Mutations in a nanobody modelled against ribosomal protein S18 acetylase RimI

The target was ribosomal protein S18 acetylase RimI from Actinopolymorpha: MRVVIHVRRYQASDRPQIRTLHDRVWPPWHKGPEPPGWFTDLERIEECYLAFWVAVEERDGSEVLVGMVGADLPGADVPPHLVEGRAKLAHLSRMRIAPECRRQGVGARLCGTLVDWAAANELEAVVTNTPSNNPPARSLYRKVGFTEVGTTVVGPAELMWFDLPFQGGVRTL

The starting binder was a nanobody, numbered sequentially along its chain: QVQLQESGGGLVQAGGSLRLSCAVSGIIFSRFFMYWYRQAPGKQRELVAIITPDRDEYYADSAKGRFTISRDNTKNTVYLQMDNLKPEDTAVYYCNALNLDGNYWGQGTQVTVSS

Here is the predicted structure of the unmutated complex.
Amino acid sequence: MRVVIHVRRYQASDRPQIRTLHDRVWPPWHKGPEPPGWFTDLERIEECYLAFWVAVEERDGSEVLVGMVGADLPGADVPPHLVEGRAKLAHLSRMRIAPECRRQGVGARLCGTLVDWAAANELEAVVTNTPSNNPPARSLYRKVGFTEVGTTVVGPAELMWFDLPFQGGVRTL
Amino acid sequence: QVQLQESGGGLVQAGGSLRLSCAVSGIIFSRFFMYWYRQAPGKQRELVAIITPDRDEYYADSAKGRFTISRDNTKNTVYLQMDNLKPEDTAVYYCNALNLDGNYWGQGTQVTVSS
Repeated sequence: MRVVIHVRRYQASDRPQIRTLHDRVWPPWHKGPEPPGWFTDLERIEECYLAFWVAVEERDGSEVLVGMVGADLPGADVPPHLVEGRAKLAHLSRMRIAPECRRQGVGARLCGTLVDWAAANELEAVVTNTPSNNPPARSLYRKVGFTEVGTTVVGPAELMWFDLPFQGGVRTL
Repeated sequence: QVQLQESGGGLVQAGGSLRLSCAVSGIIFSRFFMYWYRQAPGKQRELVAIITPDRDEYYADSAKGRFTISRDNTKNTVYLQMDNLKPEDTAVYYCNALNLDGNYWGQGTQVTVSS
């Protein structure tokens, strides 16, 4: 049996499976029903994201979506010191990996694809966050080359912020 | 065959107004994030404003309250309305279009604000 997972750019036909994956792995820091409007960006990916990628696995002659990641603009919640003085920036968001596909390098491939795109397109840095109590995500971002740069508090949650700056179109570590 | 053409620059007295336009062809304009940048002599290019496909607007601190970015997807054009201009706004202004499909720059239009 051969399992092939590959990363490709998002297509509009992916939207139903994107919704399904999001519902399976919705961020654990939020409990209860999804508040209205919180994830409408996933219904409008072409309008909300600079770029978006999916990871897919072929199963029984069709593609099954097992991962996703998007590059959008930094929102108001991004600490000002990560935004000020930078002319072009991307925020890595909506990172989702199907549970059965974790620890197979899918997250690193998704992040790497986004970071390579950002470097190729003259962005000065990529920023992202994850809850401080999410060691797998923190380990992944450090492995890809992000540096932890501080925390913010949102309600009961503490978010760790990450920064990956570029110099001359090359990653810096 | 992608073209971004800025226009509307010129000389204006301090306190005056200008409206810049950037006409775009060769892309699916409605799907691009549109940026205005400026570069003064001897300085690095700096962000002025961004407008998303959803028409969400983002401004650098130096532009907030004085500049307004907008877009007309039927004319494939992005605008920068600049009010209460100051000598420090003197620069070449560039439009930029970015998404997964490409990253395109215009040639720029000069804005000069006299005291």

All structures and effects described here are computed predictions, and none has been checked by experiment.

The first mutant carried F32Y, at a CDR1 position that made no steady contact with the target. Predicted affinity increased, and the mutant became the template. Y32 had no steady contact either, so the contacts did not explain the gain.

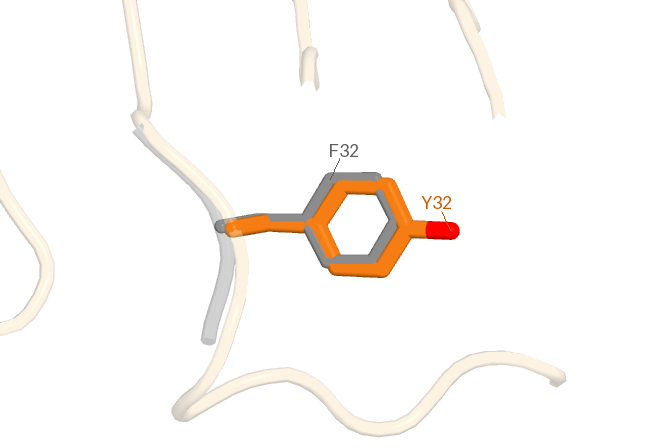
F32Y, with no target residue near enough to draw; close-ups show the old side chain in gray, the new in orange and target residues in blue. Throughout, dashed lines are the polar contacts of just the one model drawn; the discussion ignores those that don't recur across predictions.

R31S/N99D changed R31 in CDR1, which grazed target E46, and N99 in CDR3, which lay lightly against target L50 and W117. The pair was expected to reduce affinity greatly and was dropped. No reliable binding pose emerged. Both mutations made the binder more negative, perhaps a poor match for the acidic target E46 and E47.

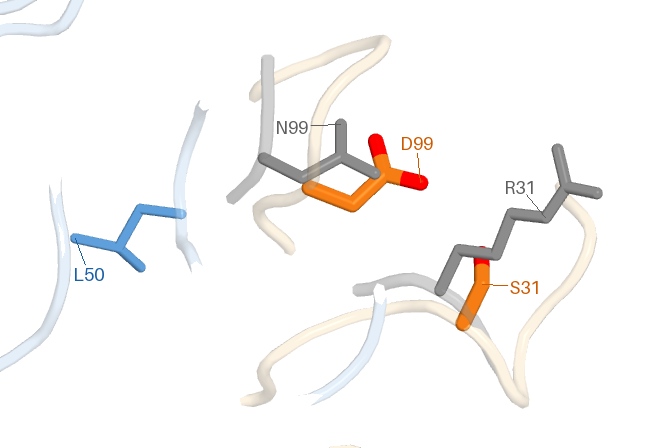
R31S/N99D, shown with target L50.

N99K/L100D altered the same asparagine and its neighbor L100, which packed against target R9, A51, W53 and W117 and formed a backbone hydrogen bond with target L50. This mutant was expected to be a stronger binder and replaced the template. K99 hydrogen-bonded to the backbone of target E46 and Y49. D100 kept the L50 bond, formed a salt bridge with R9 and bonded through its backbone to W117. Either residue could have supplied the gain, which came despite binder D61 now lying near the like-charged target E84.

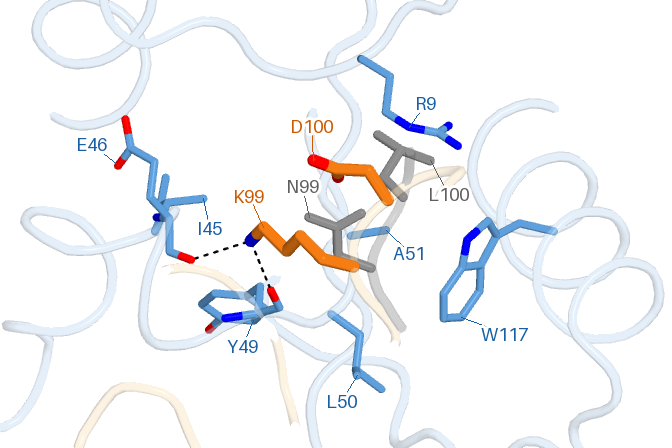
N99K/L100D, with target R9, E46, Y49, L50 and W117 among the residues drawn.

N96L replaced a CDR3 asparagine that hydrogen-bonded to target K88. Predicted affinity decreased sharply, and the template was retained. The mutant could not be placed on the target with confidence. Leucine resembles asparagine in size but cannot accept a hydrogen bond, which suggested that K88 needed a polar partner here.

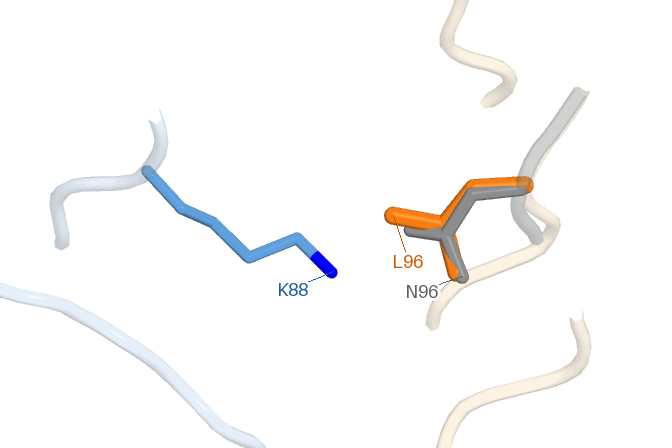
N96L overlaid on the template's pose, beside target K88.

In CDR1, F33W enlarged a ring that rested on target Y49, L50 and L73. The mutant was expected to be a much weaker binder and was discarded. W33 kept those contacts and reached target C48, but framework residue Y37 lost its hydrogen bond to the backbone of target A87. The bulkier indole may have disturbed the seating of the nanobody.

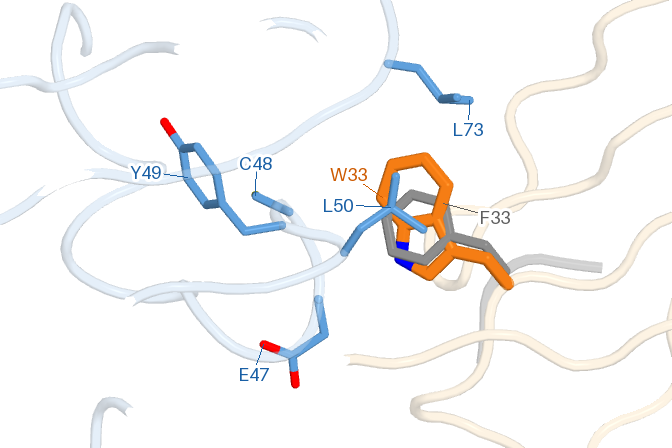
F33W with target E47, C48, Y49, L50 and L73.

K99N/D100M exchanged the lysine bonded to the backbone of target E46 and Y49 and the aspartate paired with target R9. A large decrease in predicted affinity followed, so K99 and D100 stayed. N99 only brushed target L50 and W117, while M100 packed against target R9, A51 and F52 and made backbone bonds with R9 and L50. The added packing apparently could not make up for the lost polar contacts.

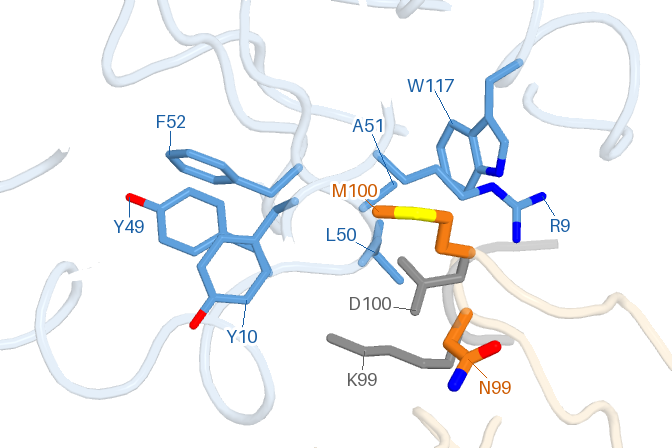
K99N/D100M, with target R9, Y49, L50, A51, F52 and W117 among the residues drawn.

I50F substituted a CDR2 isoleucine that lay against target L73. It was expected to reduce affinity and was not kept. F50 still touched L73, but the bond between binder Y37 and target A87 disappeared, possibly because the ring needed more room than the site offered.

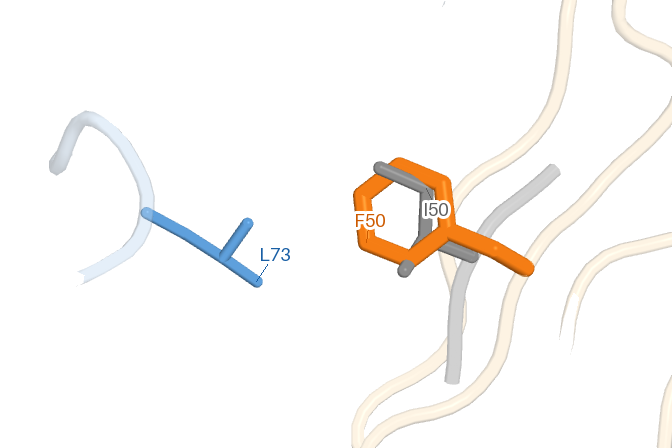
I50F beside target L73.

I28T/L98F combined a mutation at CDR1 residue I28, which had no steady target contact, with one at CDR3 residue L98, which packed against target L50, W117 and N121. Predicted affinity increased, and both mutations entered the template. F98 extended the packing to target K88 and L123. Binder N103 gained a hydrogen bond to K88, while it and binder W105 lost theirs to target E122. Fuller occupation of this largely hydrophobic patch was the likelier cause, since T28 remained out of contact, but the mutations were not tested separately.

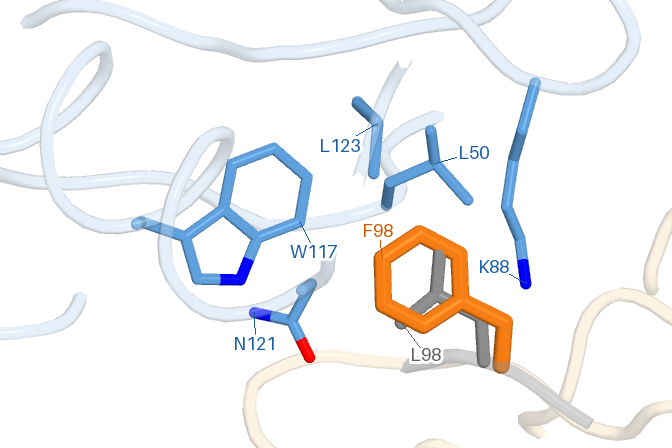
L98F with target L50, K88, W117, N121 and L123.

I50E introduced a charge at the CDR2 position facing target L73. The mutation was expected to reduce affinity markedly and was rejected. E50 still met L73, and binder Y37 gained contact with target K88. Holding a carboxylate against a leucine probably cost hydration without supplying a compensating partner.

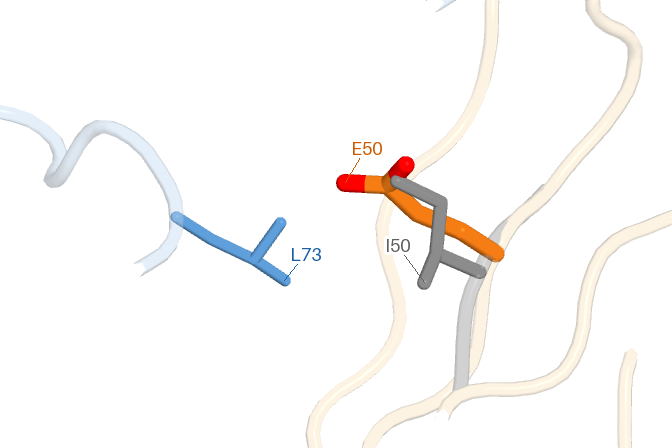
I50E beside target L73.

F33N/Y35N replaced two CDR1 aromatics, F33 on target Y49, L50 and L73, and Y35 on target K88. Predicted affinity decreased steeply, leaving the template unchanged. No dependable pose was found. Small polar side chains presumably could not cover the same surface, although the share of each mutation was unknown.

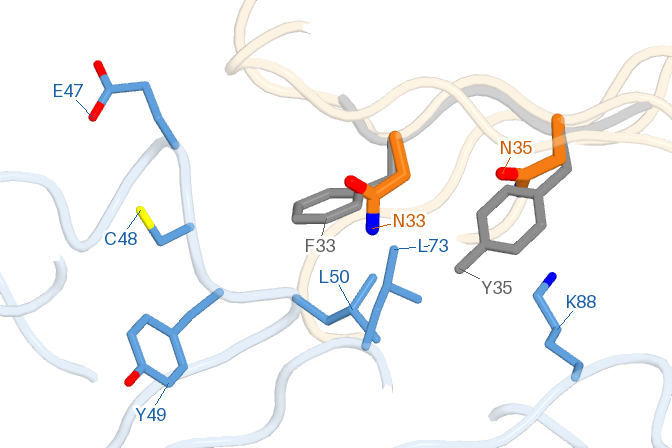
F33N/Y35N overlaid on the template's pose, with target Y49, L50, L73 and K88 among the residues drawn.

F98V shortened the CDR3 side chain spanning target L50, K88, W117, N121 and L123. This mutant was expected to be a far weaker binder, and F98 was retained. Valine reached only L50, and binder N103 lost its bond to K88. The patch appeared to require a large side chain to fill it.

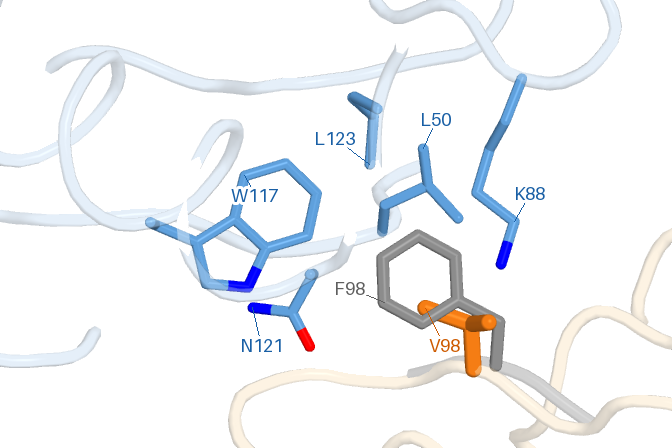
F98V with target L50, K88, W117, N121 and L123.

I50T/D100I changed the isoleucine on target L73 together with the aspartate bridging to target R9. The combination was expected to reduce affinity substantially and was set aside. The pose shifted, T50 scarcely reached L73, and I100 packed against target R9, A51 and W53. Binder D101 also lost its salt bridge to R9, so poorer packing and lost charge pairing may both have contributed.

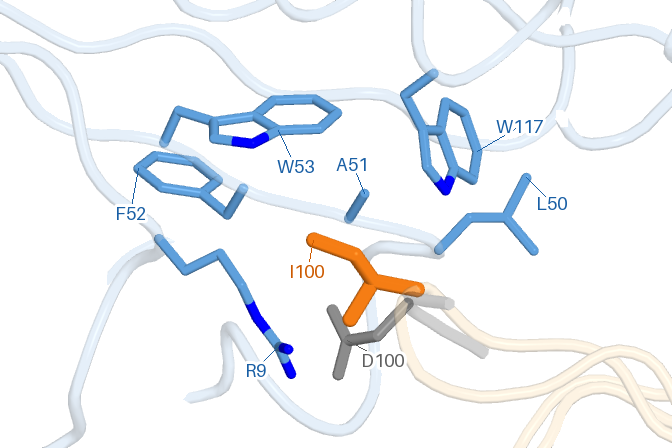
D100I, with target R9, L50, A51 and W53 among the residues drawn.

P53F/F98Y altered a CDR2 proline resting on target E47 and the phenylalanine in the patch around target W117. Predicted affinity decreased greatly, and neither mutation was kept. The model gave no trustworthy pose. A bulky ring in place of proline or a hydroxyl in the hydrophobic patch could have been responsible.

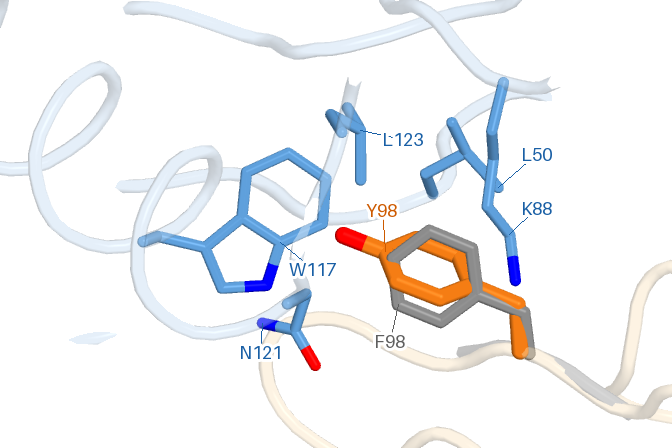
F98Y overlaid on the template's pose, with target L50, K88, W117, N121 and L123.

D100G/D101F removed the adjacent CDR3 aspartates that each formed a salt bridge with target R9. The mutant was expected to be a weaker binder and was not carried forward. G100 preserved the backbone bonds to target L50 and W117, and F101 packed against W117. That new contact seemingly did not repay the loss of charge pairing.

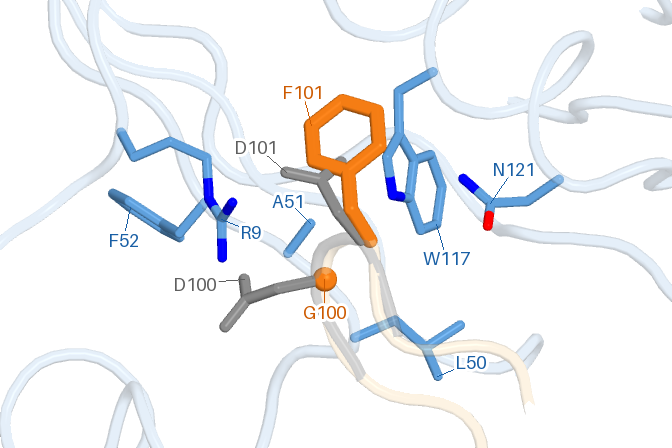
D100G/D101F, with target R9, L50 and W117 among the residues drawn.

N96Y placed a tyrosine where asparagine hydrogen-bonded to target K88. Predicted affinity decreased, and N96 stayed. Y96 both bonded to and packed against K88, but binder Y35 lost contact with that lysine, and the hydrogen bonds to target N121 rearranged. Retaining a polar group may explain why tyrosine fared better than leucine, while its bulk probably crowded its neighbors.

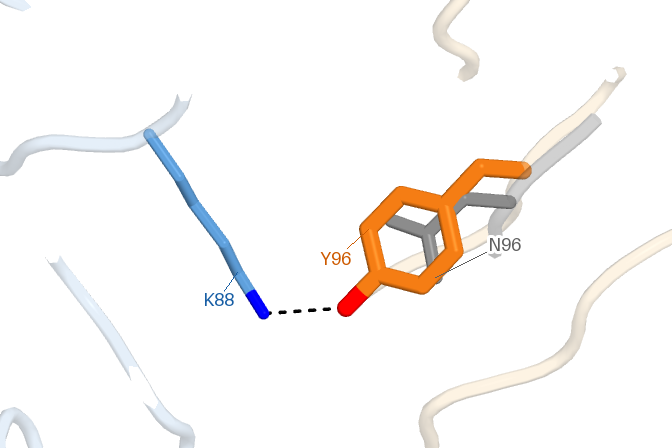
N96Y beside target K88.

I50F, at the isoleucine touching target L73, was then tested in the template containing T28 and F98. Here it was expected to reduce affinity severely, and it was dropped. F50 contacted L73, but binder Y58 no longer did, again suggesting too little space for a ring.

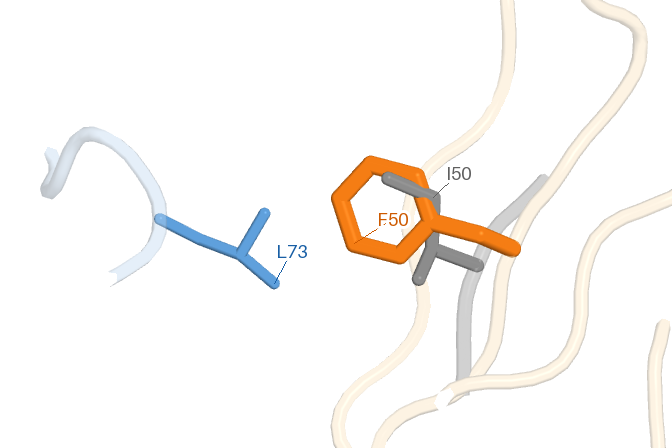
I50F in the later template, beside target L73.

D100Q neutralized an aspartate that paired with target R9 and made backbone bonds to target L50 and W117. The mutant was expected to be a weaker binder, so the template stood. Q100 kept both backbone bonds and touched target A51 but formed no salt bridge. This single mutation pointed to a contribution from the negative charge itself.

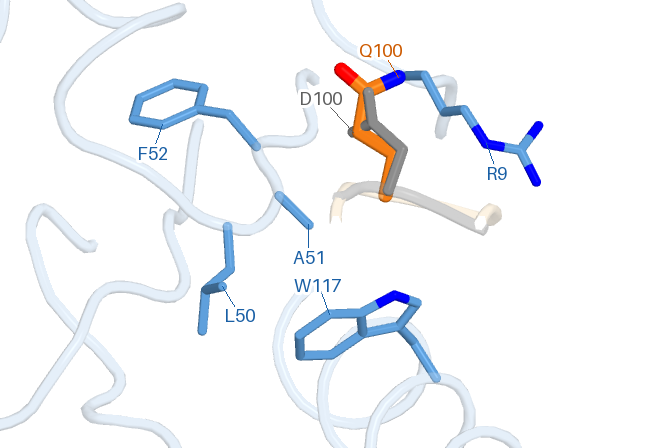
D100Q with target R9, L50, A51, F52 and W117.

F33W/Y35F modified the CDR1 rings lying on target Y49, L50 and L73 and on target K88, respectively. Predicted affinity decreased by a wide margin, and the pair was rejected. W33 additionally reached target E47 and C48, and F35 stayed on K88, but binder N103 lost its bond to that lysine. F33W alone had been similarly unfavorable in an earlier template, so the effect of Y35F remained unclear.

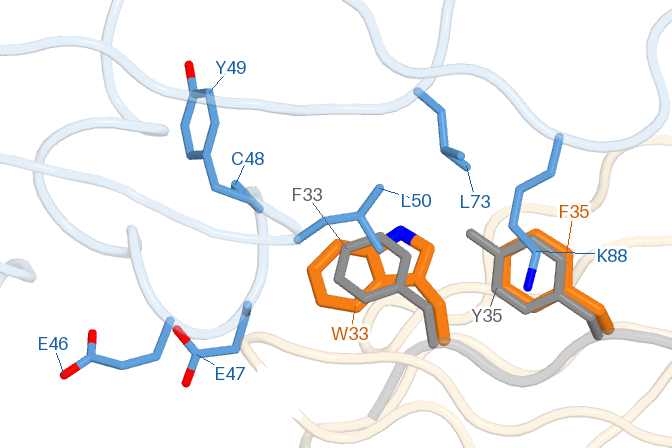
F33W/Y35F, with target E47, C48, Y49, L50, L73 and K88 among the residues drawn.

The best design carried I28T/F32Y/L98F/N99K/L100D, had a confidently modelled interface and was expected to be a much stronger binder than the starting nanobody: QVQLQESGGGLVQAGGSLRLSCAVSGITFSRYFMYWYRQAPGKQRELVAIITPDRDEYYADSAKGRFTISRDNTKNTVYLQMDNLKPEDTAVYYCNAFKDDGNYWGQGTQVTVSS

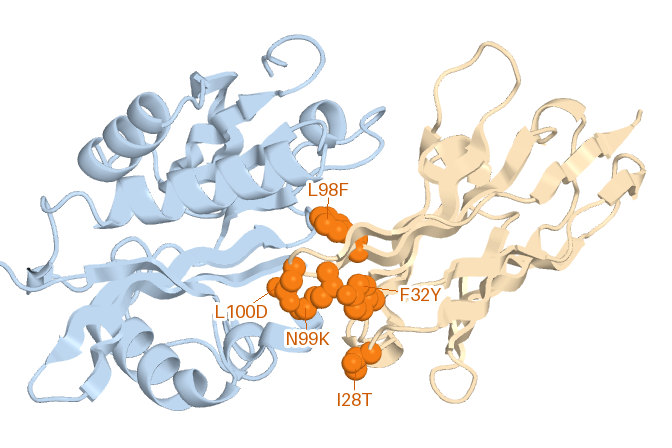
The final complex, with the target in pale blue, the binder in pale orange and the mutated side chains as orange spheres.

Overall, the predictions favored a CDR3 with phenylalanine at 98 filling the patch around target L50, W117 and L123, and lysine at 99 reaching the backbone of target E46 and Y49. They also favored aspartates at 100 and 101 facing target R9, and a small hydrogen-bonding residue at 96 for target K88. Outside CDR3, they preferred phenylalanine at 33 and isoleucine at 50 against target L73, with tyrosine retained at 35. Binder Y32 was favored for reasons the contacts did not reveal. The changes to avoid, according to the predictions, were extra bulk at binder positions 33, 50 and 96, a charge at 50, a nonpolar residue at 96, a small side chain at 98 and loss of the acidic partners for R9.